The target is an alpha/beta hydrolase family protein from Actinomycetota.

Target sequence: MVIHDINQNKREVILLIHPMNFSGKMMMDSMAKELGCEYLYIVPDLSGHGEAKDDPYVSTAEEAATLAHYLKEHDLCTIKLAFGASLGGGVLFELLQDQSLHFQKLFFEGTSFCEQAGLLSKMLEHVFLSKQKKARQDPKPLIDKVAKRYGIYANMLFDTLVTMDKQSIKNIVYDCGHIRLPHLSEDTKQDTIFSYGDKNLNVGHARRSIKKHYPRKN

Starting nanobody, numbered sequentially: QVQLQESGGGLVQPGGSLRLSCAASGFTDNPEGESWVRQAPGEGREWVSYISWDSDFIYYADSVKGRFTIARDNVKNTLYLLMDSLKSDDTAVYYCARVIVVETFGGLAARVDVWGQGTQVTVSS

Predicted complex (target, then binder):
Amino acid sequence: MVIHDINQNKREVILLIHPMNFSGKMMMDSMAKELGCEYLYIVPDLSGHGEAKDDPYVSTAEEAATLAHYLKEHDLCTIKLAFGASLGGGVLFELLQDQSLHFQKLFFEGTSFCEQAGLLSKMLEHVFLSKQKKARQDPKPLIDKVAKRYGIYANMLFDTLVTMDKQSIKNIVYDCGHIRLPHLSEDTKQDTIFSYGDKNLNVGHARRSIKKHYPRKN
Amino acid sequence: QVQLQESGGGLVQPGGSLRLSCAASGFTDNPEGESWVRQAPGEGREWVSYISWDSDFIYYADSVKGRFTIARDNVKNTLYLLMDSLKSDDTAVYYCARVIVVETFGGLAARVDVWGQGTQVTVSS
């Protein structure tokens, strides 16, 4: 993991944790422009991504432990907003188990919280490994498809997919399918937002898990 | 214009067999794979089986392993589910589903691109 801090003289902390194939730079470029320049941004490159591309990814728990250590060492224990997308949401869930960190607002996008999604994770593991193999052999069709949705980031997304080691891909897909929900305080539950895309295979299971573990007051 | 149409459902006795078919039409590109999904009354959807487009990866739910067989004919654009040793617990509406992988802001996700209309399978003595 490589951790970037932006606007080091600011006191209010925003934590941005990228999804699989993204990087901290992509999170900054997509999120910080909307949130403004008055915040200290903490923006990790997760293992296997960005400047951490040579670091093997093992688990969300290991990524969260490294990030928690950094936050505590730098006296950044109060976080105004933490954003986690997909894999980054899994890392954020593990990070929430550290009782010495205080989160005012949480935002989770496209993150699966279905504890029994392990069957779907094996299917997705095959899909991602097959996609990596095809991308290494014939890159242009995938680059063109990704560029249609992500524009200028298409080459970065492609480079991450083709350079990540096979075991890191397996571990990431496994973790995305086996996210365990941490205990949240009542105040934290009220300040948490979950966002999912249309036709996501995990949406029904994720909604049930969220209702089961994080019932709203009243 | 784009369509998935299931057929081959019906009423069958326990221990019987059925063959479901799903004809695909109107598509200009290939999916990642195709799936059979069933829904019993008052239940959530259960993923029964999946086959990748190249047929290199096949998945079965534990509840149907050894009894059900998925197959695809790319020339006919048809997905099959051969169901043997049927049980009353197999009673459901069976849907075929076209599965794609999309690149979202939240990363890579598998999606159902198109659902079929469904075909009823009833296993009753």

All structures and binding effects here are model predictions, and experiments might show something different.

## Mutant 1: Val112Trp

Val112Trp enlarges a CDR3 residue that rests against target Leu201 in the starting design, the first baseline. The variant is predicted to bind about equally well, and the baseline stays. The model cannot place this mutant with confidence, so what the tryptophan touches is unknown.

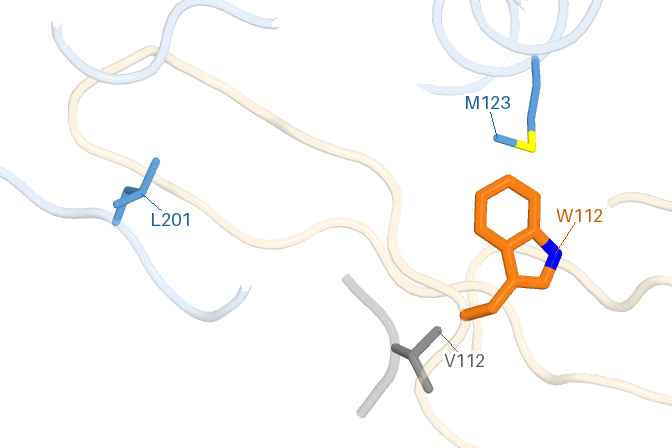
Val112Trp beside target Met123 and Leu201, with the old side chain gray, the new one orange and target residues blue. In every panel, a dashed line is a polar contact in that particular model; a bond that most other predictions lack is treated as absent in the text.

## Mutant 2: Glu32Ile and Val112Tyr

Glu32Ile removes a CDR1 salt bridge to target Lys131, while Val112Tyr changes the contact with target Leu201. Predicted affinity declines from the baseline, and neither replacement is kept. No reliable pose emerges to show which is responsible.

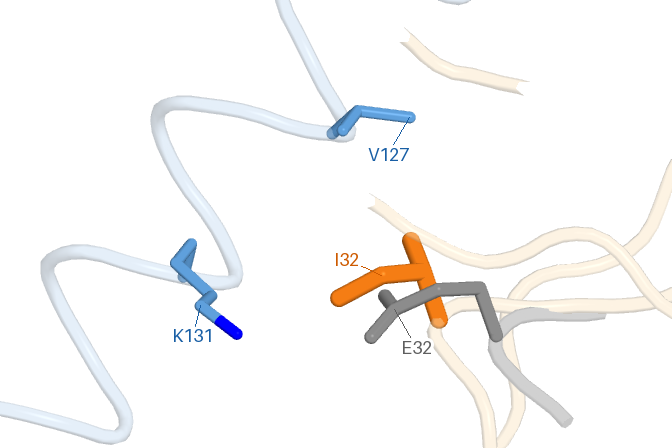
Glu32Ile with target Val127 and Lys131.

## Mutant 3: Asp54Glu and Leu108Trp

Asp54Glu lengthens a CDR2 residue with no stable target contact, and Leu108Trp enlarges a CDR3 residue lying against target Phe128. Computed binding is higher, making this the baseline.

Trp108 retains Phe128 and reaches target Lys131 and Leu161. Binder Phe105 picks up target Pro19, while binder Glu32 loses its salt bridge. Glu54 still makes no lasting contact, so the indole filling more space is the likelier explanation, although it is not tested alone.

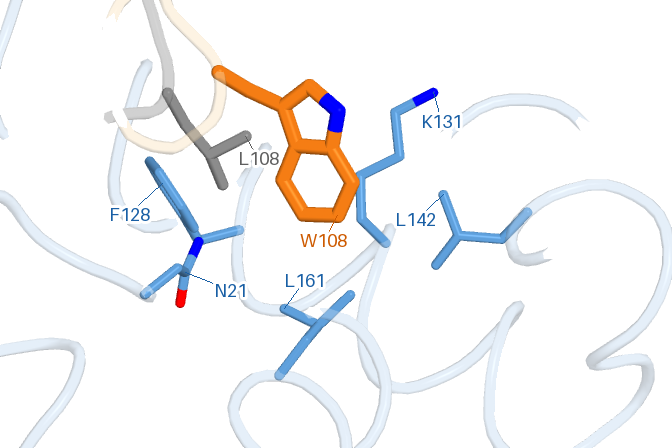
Leu108Trp among target Asn21, Phe128, Lys131, Leu142 and Leu161.

## Mutant 4: Ser52Arg and Phe57Tyr

In CDR2, Ser52Arg replaces a serine that grazes target His126, and Phe57Tyr adds a hydroxyl to the ring lying on target Lys122 and His126. Modelled target engagement is greatly reduced, and both are dropped. The pose is uncertain. A long cation may fit poorly near Lys122, but the hydroxyl could also contribute.

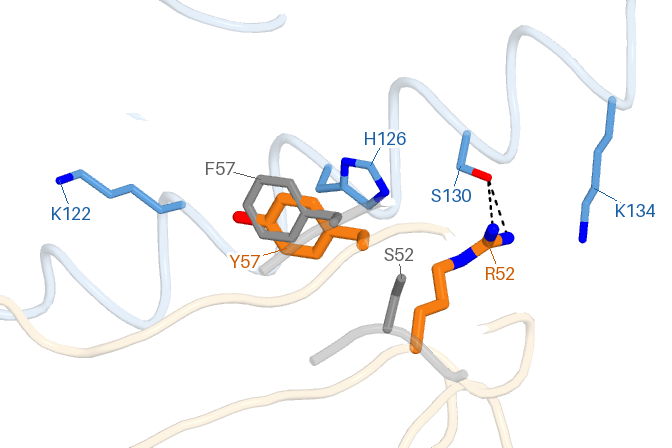
Phe57Tyr and Ser52Arg with target Lys122, His126, Ser130 and Lys134.

## Mutant 5: Tyr59Glu

Tyr59Glu puts an acid in place of a CDR2 ring that contacts target Leu119 and Lys122. The replacement appears to boost predicted binding and joins the baseline.

Glu59 gives up Leu119 but forms a salt bridge with Lys122, plausibly the source of the gain. Elsewhere, binder Lys65 comes near the like charge of Lys122, and binder Phe105 leaves target Glu109.

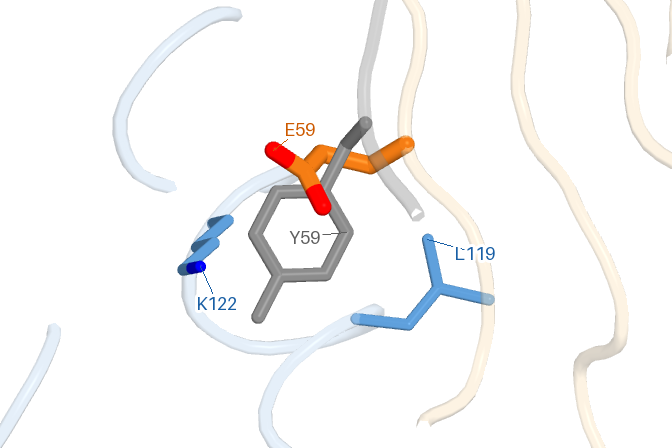
Tyr59Glu beside target Leu119 and Lys122.

## Mutant 6: Tyr50Glu, Glu103Arg and Gly107Ala

Tyr50Glu changes a contact with target Met123, Glu103Arg reverses the charge of a residue with a backbone hydrogen bond to target Arg149, and Gly107Ala adds a methyl near target Met20 and Asn21. Once these are made, the modelled interaction is undermined, so the baseline stands.

The pose shifts. Glu50 contacts target Leu119 and Met123, hydrogen bonding to the latter's backbone, while Ala107 makes only glancing contacts. Arg103 lies against target Lys131, and binder Thr104 loses its backbone hydrogen bond to target Tyr150. Charge repulsion and an acid on a nonpolar patch are both possible costs.

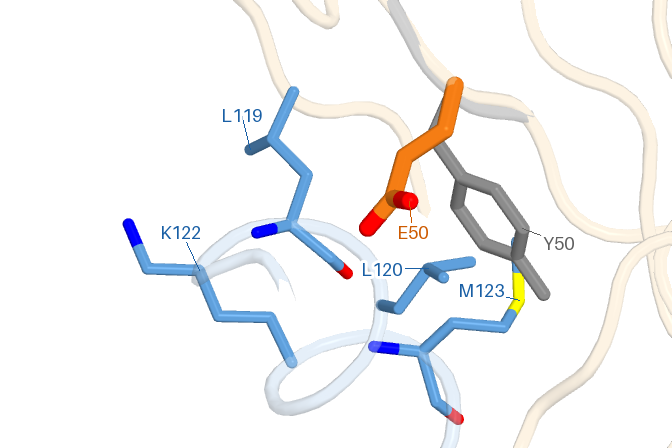
Tyr50Glu with target Leu119, Leu120, Lys122 and Met123, the old binder superimposed on the new pose.

## Mutant 7: Thr104Val, Phe105Val and Ala110Leu

Thr104Val alters the residue bonded to target Tyr150. Phe105Val trims a side chain touching target Pro19, Met27, Phe83 and Ala85, and Ala110Leu extends one that just reaches target Leu124 and Leu201. This variant is predicted to bind better and becomes the baseline.

Val104 keeps only light contacts, Val105 settles on target Phe22 and Leu201, and Leu110 meets target Met123 and Leu124. Binder Trp108 trades target Leu142 for Val127. Better nonpolar coverage of the Met123 helix may explain the gain, but no single replacement can be credited.

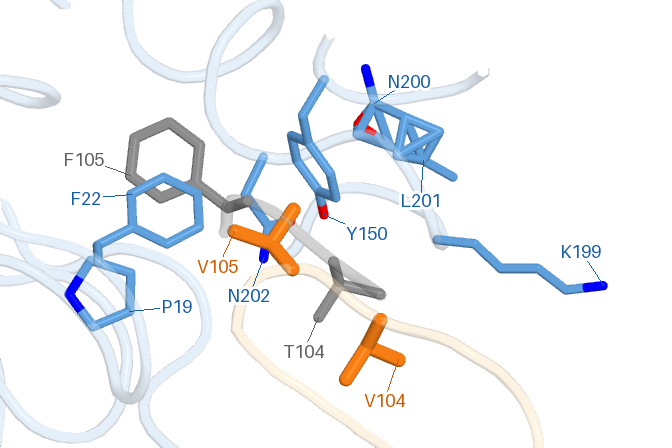
Phe105Val and Thr104Val amid target residues including Pro19, Phe22, Tyr150 and Leu201.

## Mutant 8: Glu59Tyr, Glu103Asp and Val105Phe

Glu59Tyr removes the salt bridge to target Lys122, Glu103Asp shortens an acid now paired with target Lys145, and Val105Phe restores the ring where valine touches target Phe22 and Leu201. Expected affinity falls below the baseline, and none is kept.

In a shifted pose, Asp103 pairs with target Arg149 and hydrogen bonds to Tyr150, while Phe105 contacts target Met27, Phe83, Ala85 and Glu109. Binder Glu32 regains its bridge to target Lys131. These new pairs apparently fail to offset the costs, which probably include the lost Lys122 bridge.

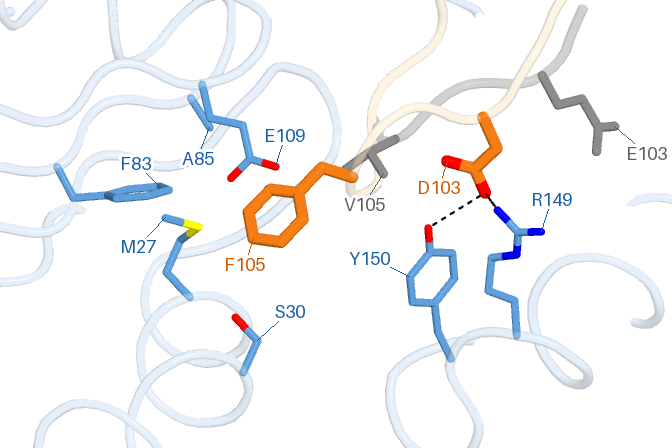
Val105Phe and Glu103Asp with target residues including Met27, Phe83, Glu109, Arg149 and Tyr150.

## Mutant 9: Ser52Asn and Val99Asp

Ser52Asn enlarges the residue brushing target His126, and Val99Asp puts a charge where valine rests on target Met123. For this pair, computed binding is lower, leaving the baseline unchanged.

Asn52 hydrogen bonds to His126, but Asp99 has no stable partner. The binder shifts, its Val101 leaving target Val127 and its Glu103 no longer lying against target Lys145. A carboxylate facing a nonpolar surface is the likelier liability.

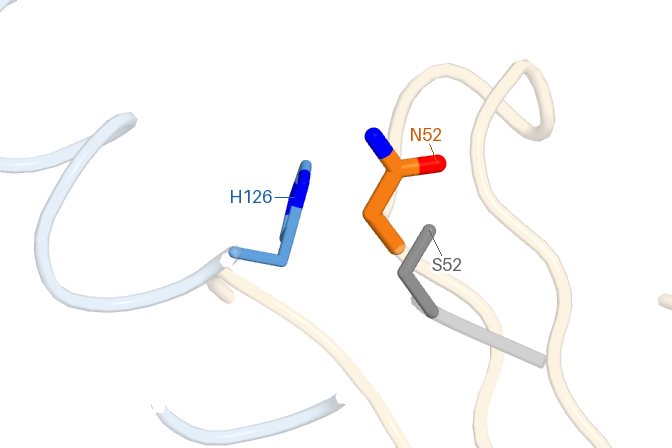
Ser52Asn beside target His126.

## Mutant 10: Val105Phe and Trp108Leu

Val105Phe enlarges the residue on target Phe22 and Leu201, while Trp108Leu shrinks the one spanning target Val127, Phe128, Lys131 and Leu161. Predicted engagement is reduced relative to the baseline, and the pair is set aside.

Phe105 contacts target Pro19, Ala85 and Glu109, Leu108 only skims its surroundings, and binder Glu103 loses its bridge to target Lys145. Together with mutant 3, this suggests that position 108 benefits from a broad ring.

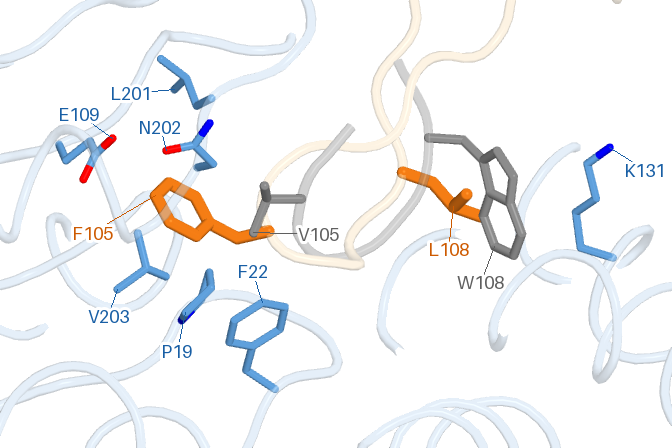
Val105Phe and Trp108Leu with target residues including Pro19, Phe22, Glu109 and Lys131.

## Mutant 11: Tyr50Arg

Tyr50Arg exchanges the ring on target Met123 for a flexible cation. In the prediction it severely compromises binding, and it is not kept.

Arg50 still touches Met123, but the pose moves. Framework Trp47 of the binder loses target Leu120 and Met123, and binder Glu59 loses target Leu119. A charge here seems to unsettle the surrounding hydrophobic contacts.

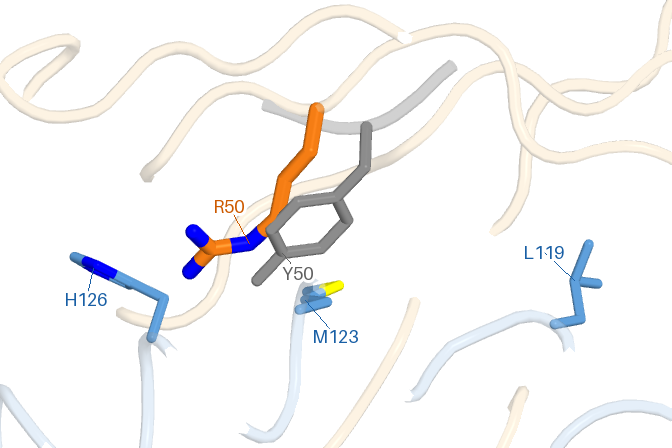
Tyr50Arg with target Leu119, Met123 and His126.

## Mutant 12: Val105Phe and Gly106Gln

Val105Phe changes the contact with target Phe22 and Leu201, and Gly106Gln adds a side chain to a residue with a backbone hydrogen bond to target Asn21. With both made, the modelled interaction weakens, so the baseline holds.

Phe105 keeps the valine's partners and adds target Pro19 and Glu109. Gln106 loses the hydrogen bond and only brushes the target, and binder Trp108 leaves target Val127. Two larger neighbours may crowd this stretch of CDR3.

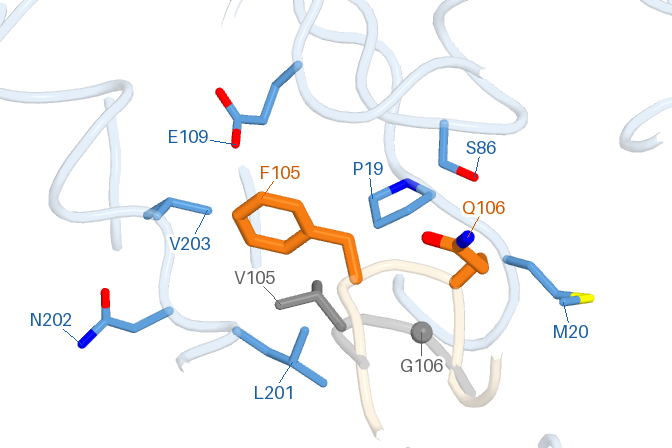
Val105Phe and Gly106Gln with target residues including Pro19, Met20, Glu109 and Leu201.

## Mutant 13: Glu32Gly and Ser52Asn

Glu32Gly removes a side chain now lying on target Val127, and Ser52Asn changes the light contact with target His126. The variant is expected to bind better and becomes the baseline.

The contacts do not explain why. Gly32 has no stable partner, Asn52 only grazes His126, and the bridge from binder Glu59 to target Lys122 is absent from this model. The result does add to the suspicion that Val99Asp drives the decline in mutant 9.

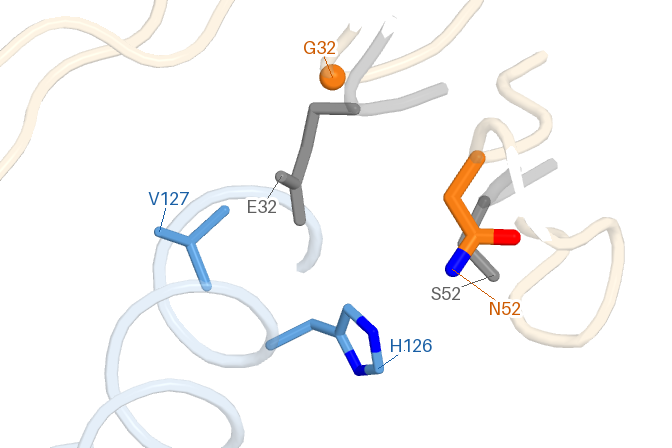
Glu32Gly and Ser52Asn with target His126 and Val127.

## Mutant 14: Tyr50Leu

Tyr50Leu replaces the ring on target Met123 with a smaller aliphatic side chain. Predicted affinity improves over the baseline, and the replacement is carried forward.

Leu50 holds Met123, and binder Val99 and Leu110 both gain target Leu120, though binder Glu59 leaves target Leu119. Leucine probably lets its neighbours settle against the helix while keeping the patch nonpolar.

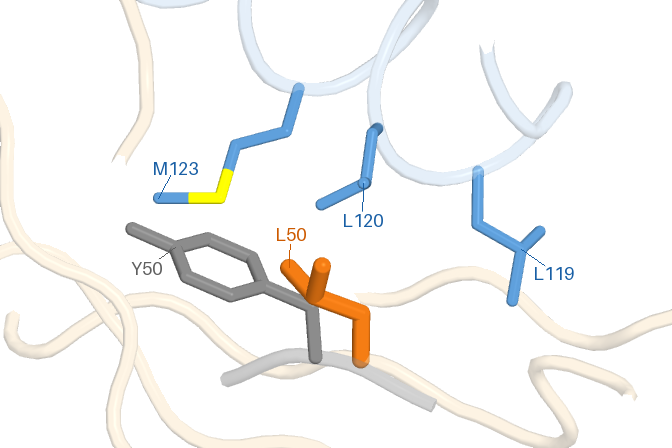
Tyr50Leu beside target Leu119, Leu120 and Met123.

## Mutant 15: Gly106Ile

Gly106Ile places a branched side chain at the backbone hydrogen bond to target Asn21. Computed binding is far lower, so glycine stays.

Ile106 keeps that bond and contacts target Asn21, Phe22, Tyr150 and Leu157. Binder Val105 gains a backbone hydrogen bond to Tyr150 but loses target Pro19. These contacts hardly account for so large a drop. The loop may need glycine's small size or backbone freedom, which would also fit mutant 12.

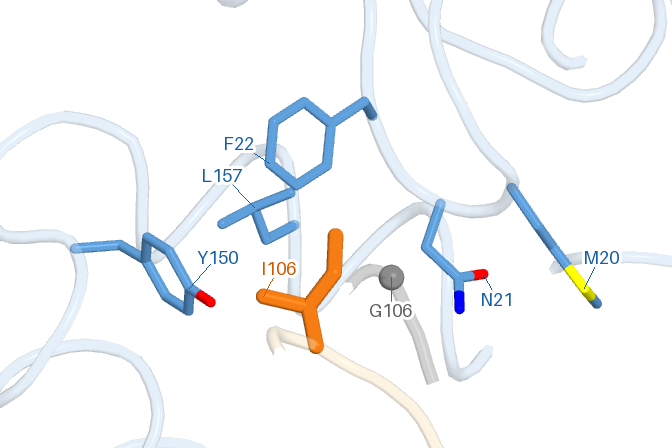
Gly106Ile among target Met20, Asn21, Phe22, Tyr150 and Leu157.

## Mutant 16: Leu50Gln and Gly107Gln

Leu50Gln makes the residue on target Met123 polar, and Gly107Gln enlarges one that just reaches target Phe128. Modelled engagement is sharply reduced, and neither is retained. Without a trustworthy pose, lost hydrophobic contact and a crowded loop both remain conjectures.

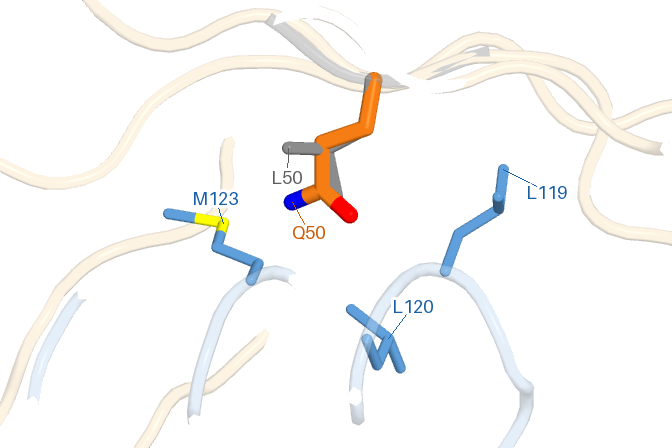
Leu50Gln with target Leu119, Leu120 and Met123, the mutant superimposed on the earlier design's pose.

## Mutant 17: Glu59Tyr and Val105Phe

Glu59Tyr removes an acid that again bridges to target Lys122 in the baseline, and Val105Phe enlarges a residue now on target Pro19 and Phe22. The pair appears to compromise predicted binding and is dropped.

Tyr59 lies on target Leu119 and Lys122, and Phe105 adds target Ala85 and Glu109. Undoing the gain of mutant 5 could be enough to explain the decline, so the phenylalanine's share is unclear.

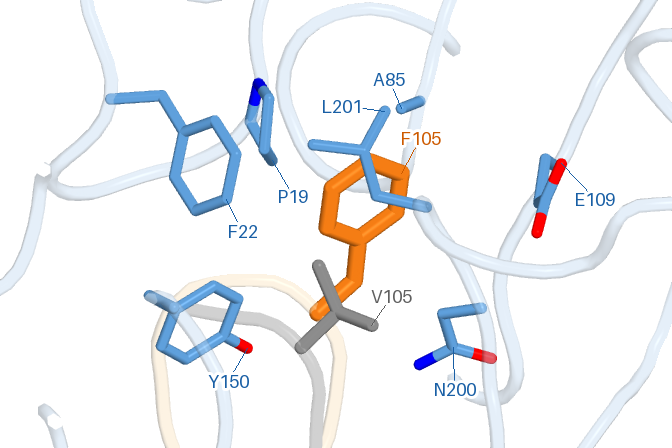
Val105Phe with target residues including Pro19, Phe22, Ala85 and Glu109.

## The final design and what the target favors

The best design is mutant 14, predicted to bind far better than the start, with a confidently modelled interface. It carries Glu32Gly, Tyr50Leu, Ser52Asn, Asp54Glu, Tyr59Glu, Thr104Val, Phe105Val, Leu108Trp and Ala110Leu.

Final sequence: QVQLQESGGGLVQPGGSLRLSCAASGFTDNPGGESWVRQAPGEGREWVSLINWESDFIEYADSVKGRFTIARDNVKNTLYLLMDSLKSDDTAVYYCARVIVVEVVGGWALRVDVWGQGTQVTVSS

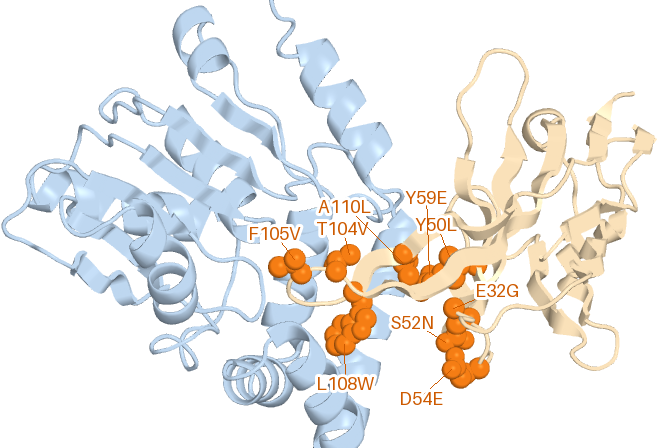
The final complex, with the target pale blue, the binder pale orange and side chains that differ from the start as orange spheres.

The predictions favor nonpolar coverage of the target helix around Leu120, Met123, Leu124 and Val127, supplied by binder Trp47, Leu50, Phe57, Val99, Val101 and Leu110. Position 50 gives the clearest evidence, with leucine ahead of tyrosine and arginine far behind. In CDR3 they favor a large aromatic at 108 against target Phe128, Lys131 and Leu161, and glycine at 106 beside target Asn21. A compact valine at 105 seems to suit target Pro19 and Phe22: every return to phenylalanine fares worse, though always alongside other replacements.

Around this core, the predictions favor matched polar partners. An acid at binder position 59 pairs with target Lys122 and helps on its own. In the final model, binder Glu103 also pairs with target Lys145 and binder Asn52 hydrogen bonds to target His126, though neither contribution is isolated.

The predictions argue most directly against arginine at binder position 50 and isoleucine at 106. Combined mutants also caution against glutamate or glutamine at 50, an acid at 99, arginine at 52 or 103, and side chains at 107. Extra contacts alone do not ensure better predicted binding, so the favored course is to keep the core nonpolar, the acids paired and the CDR3 glycines in place.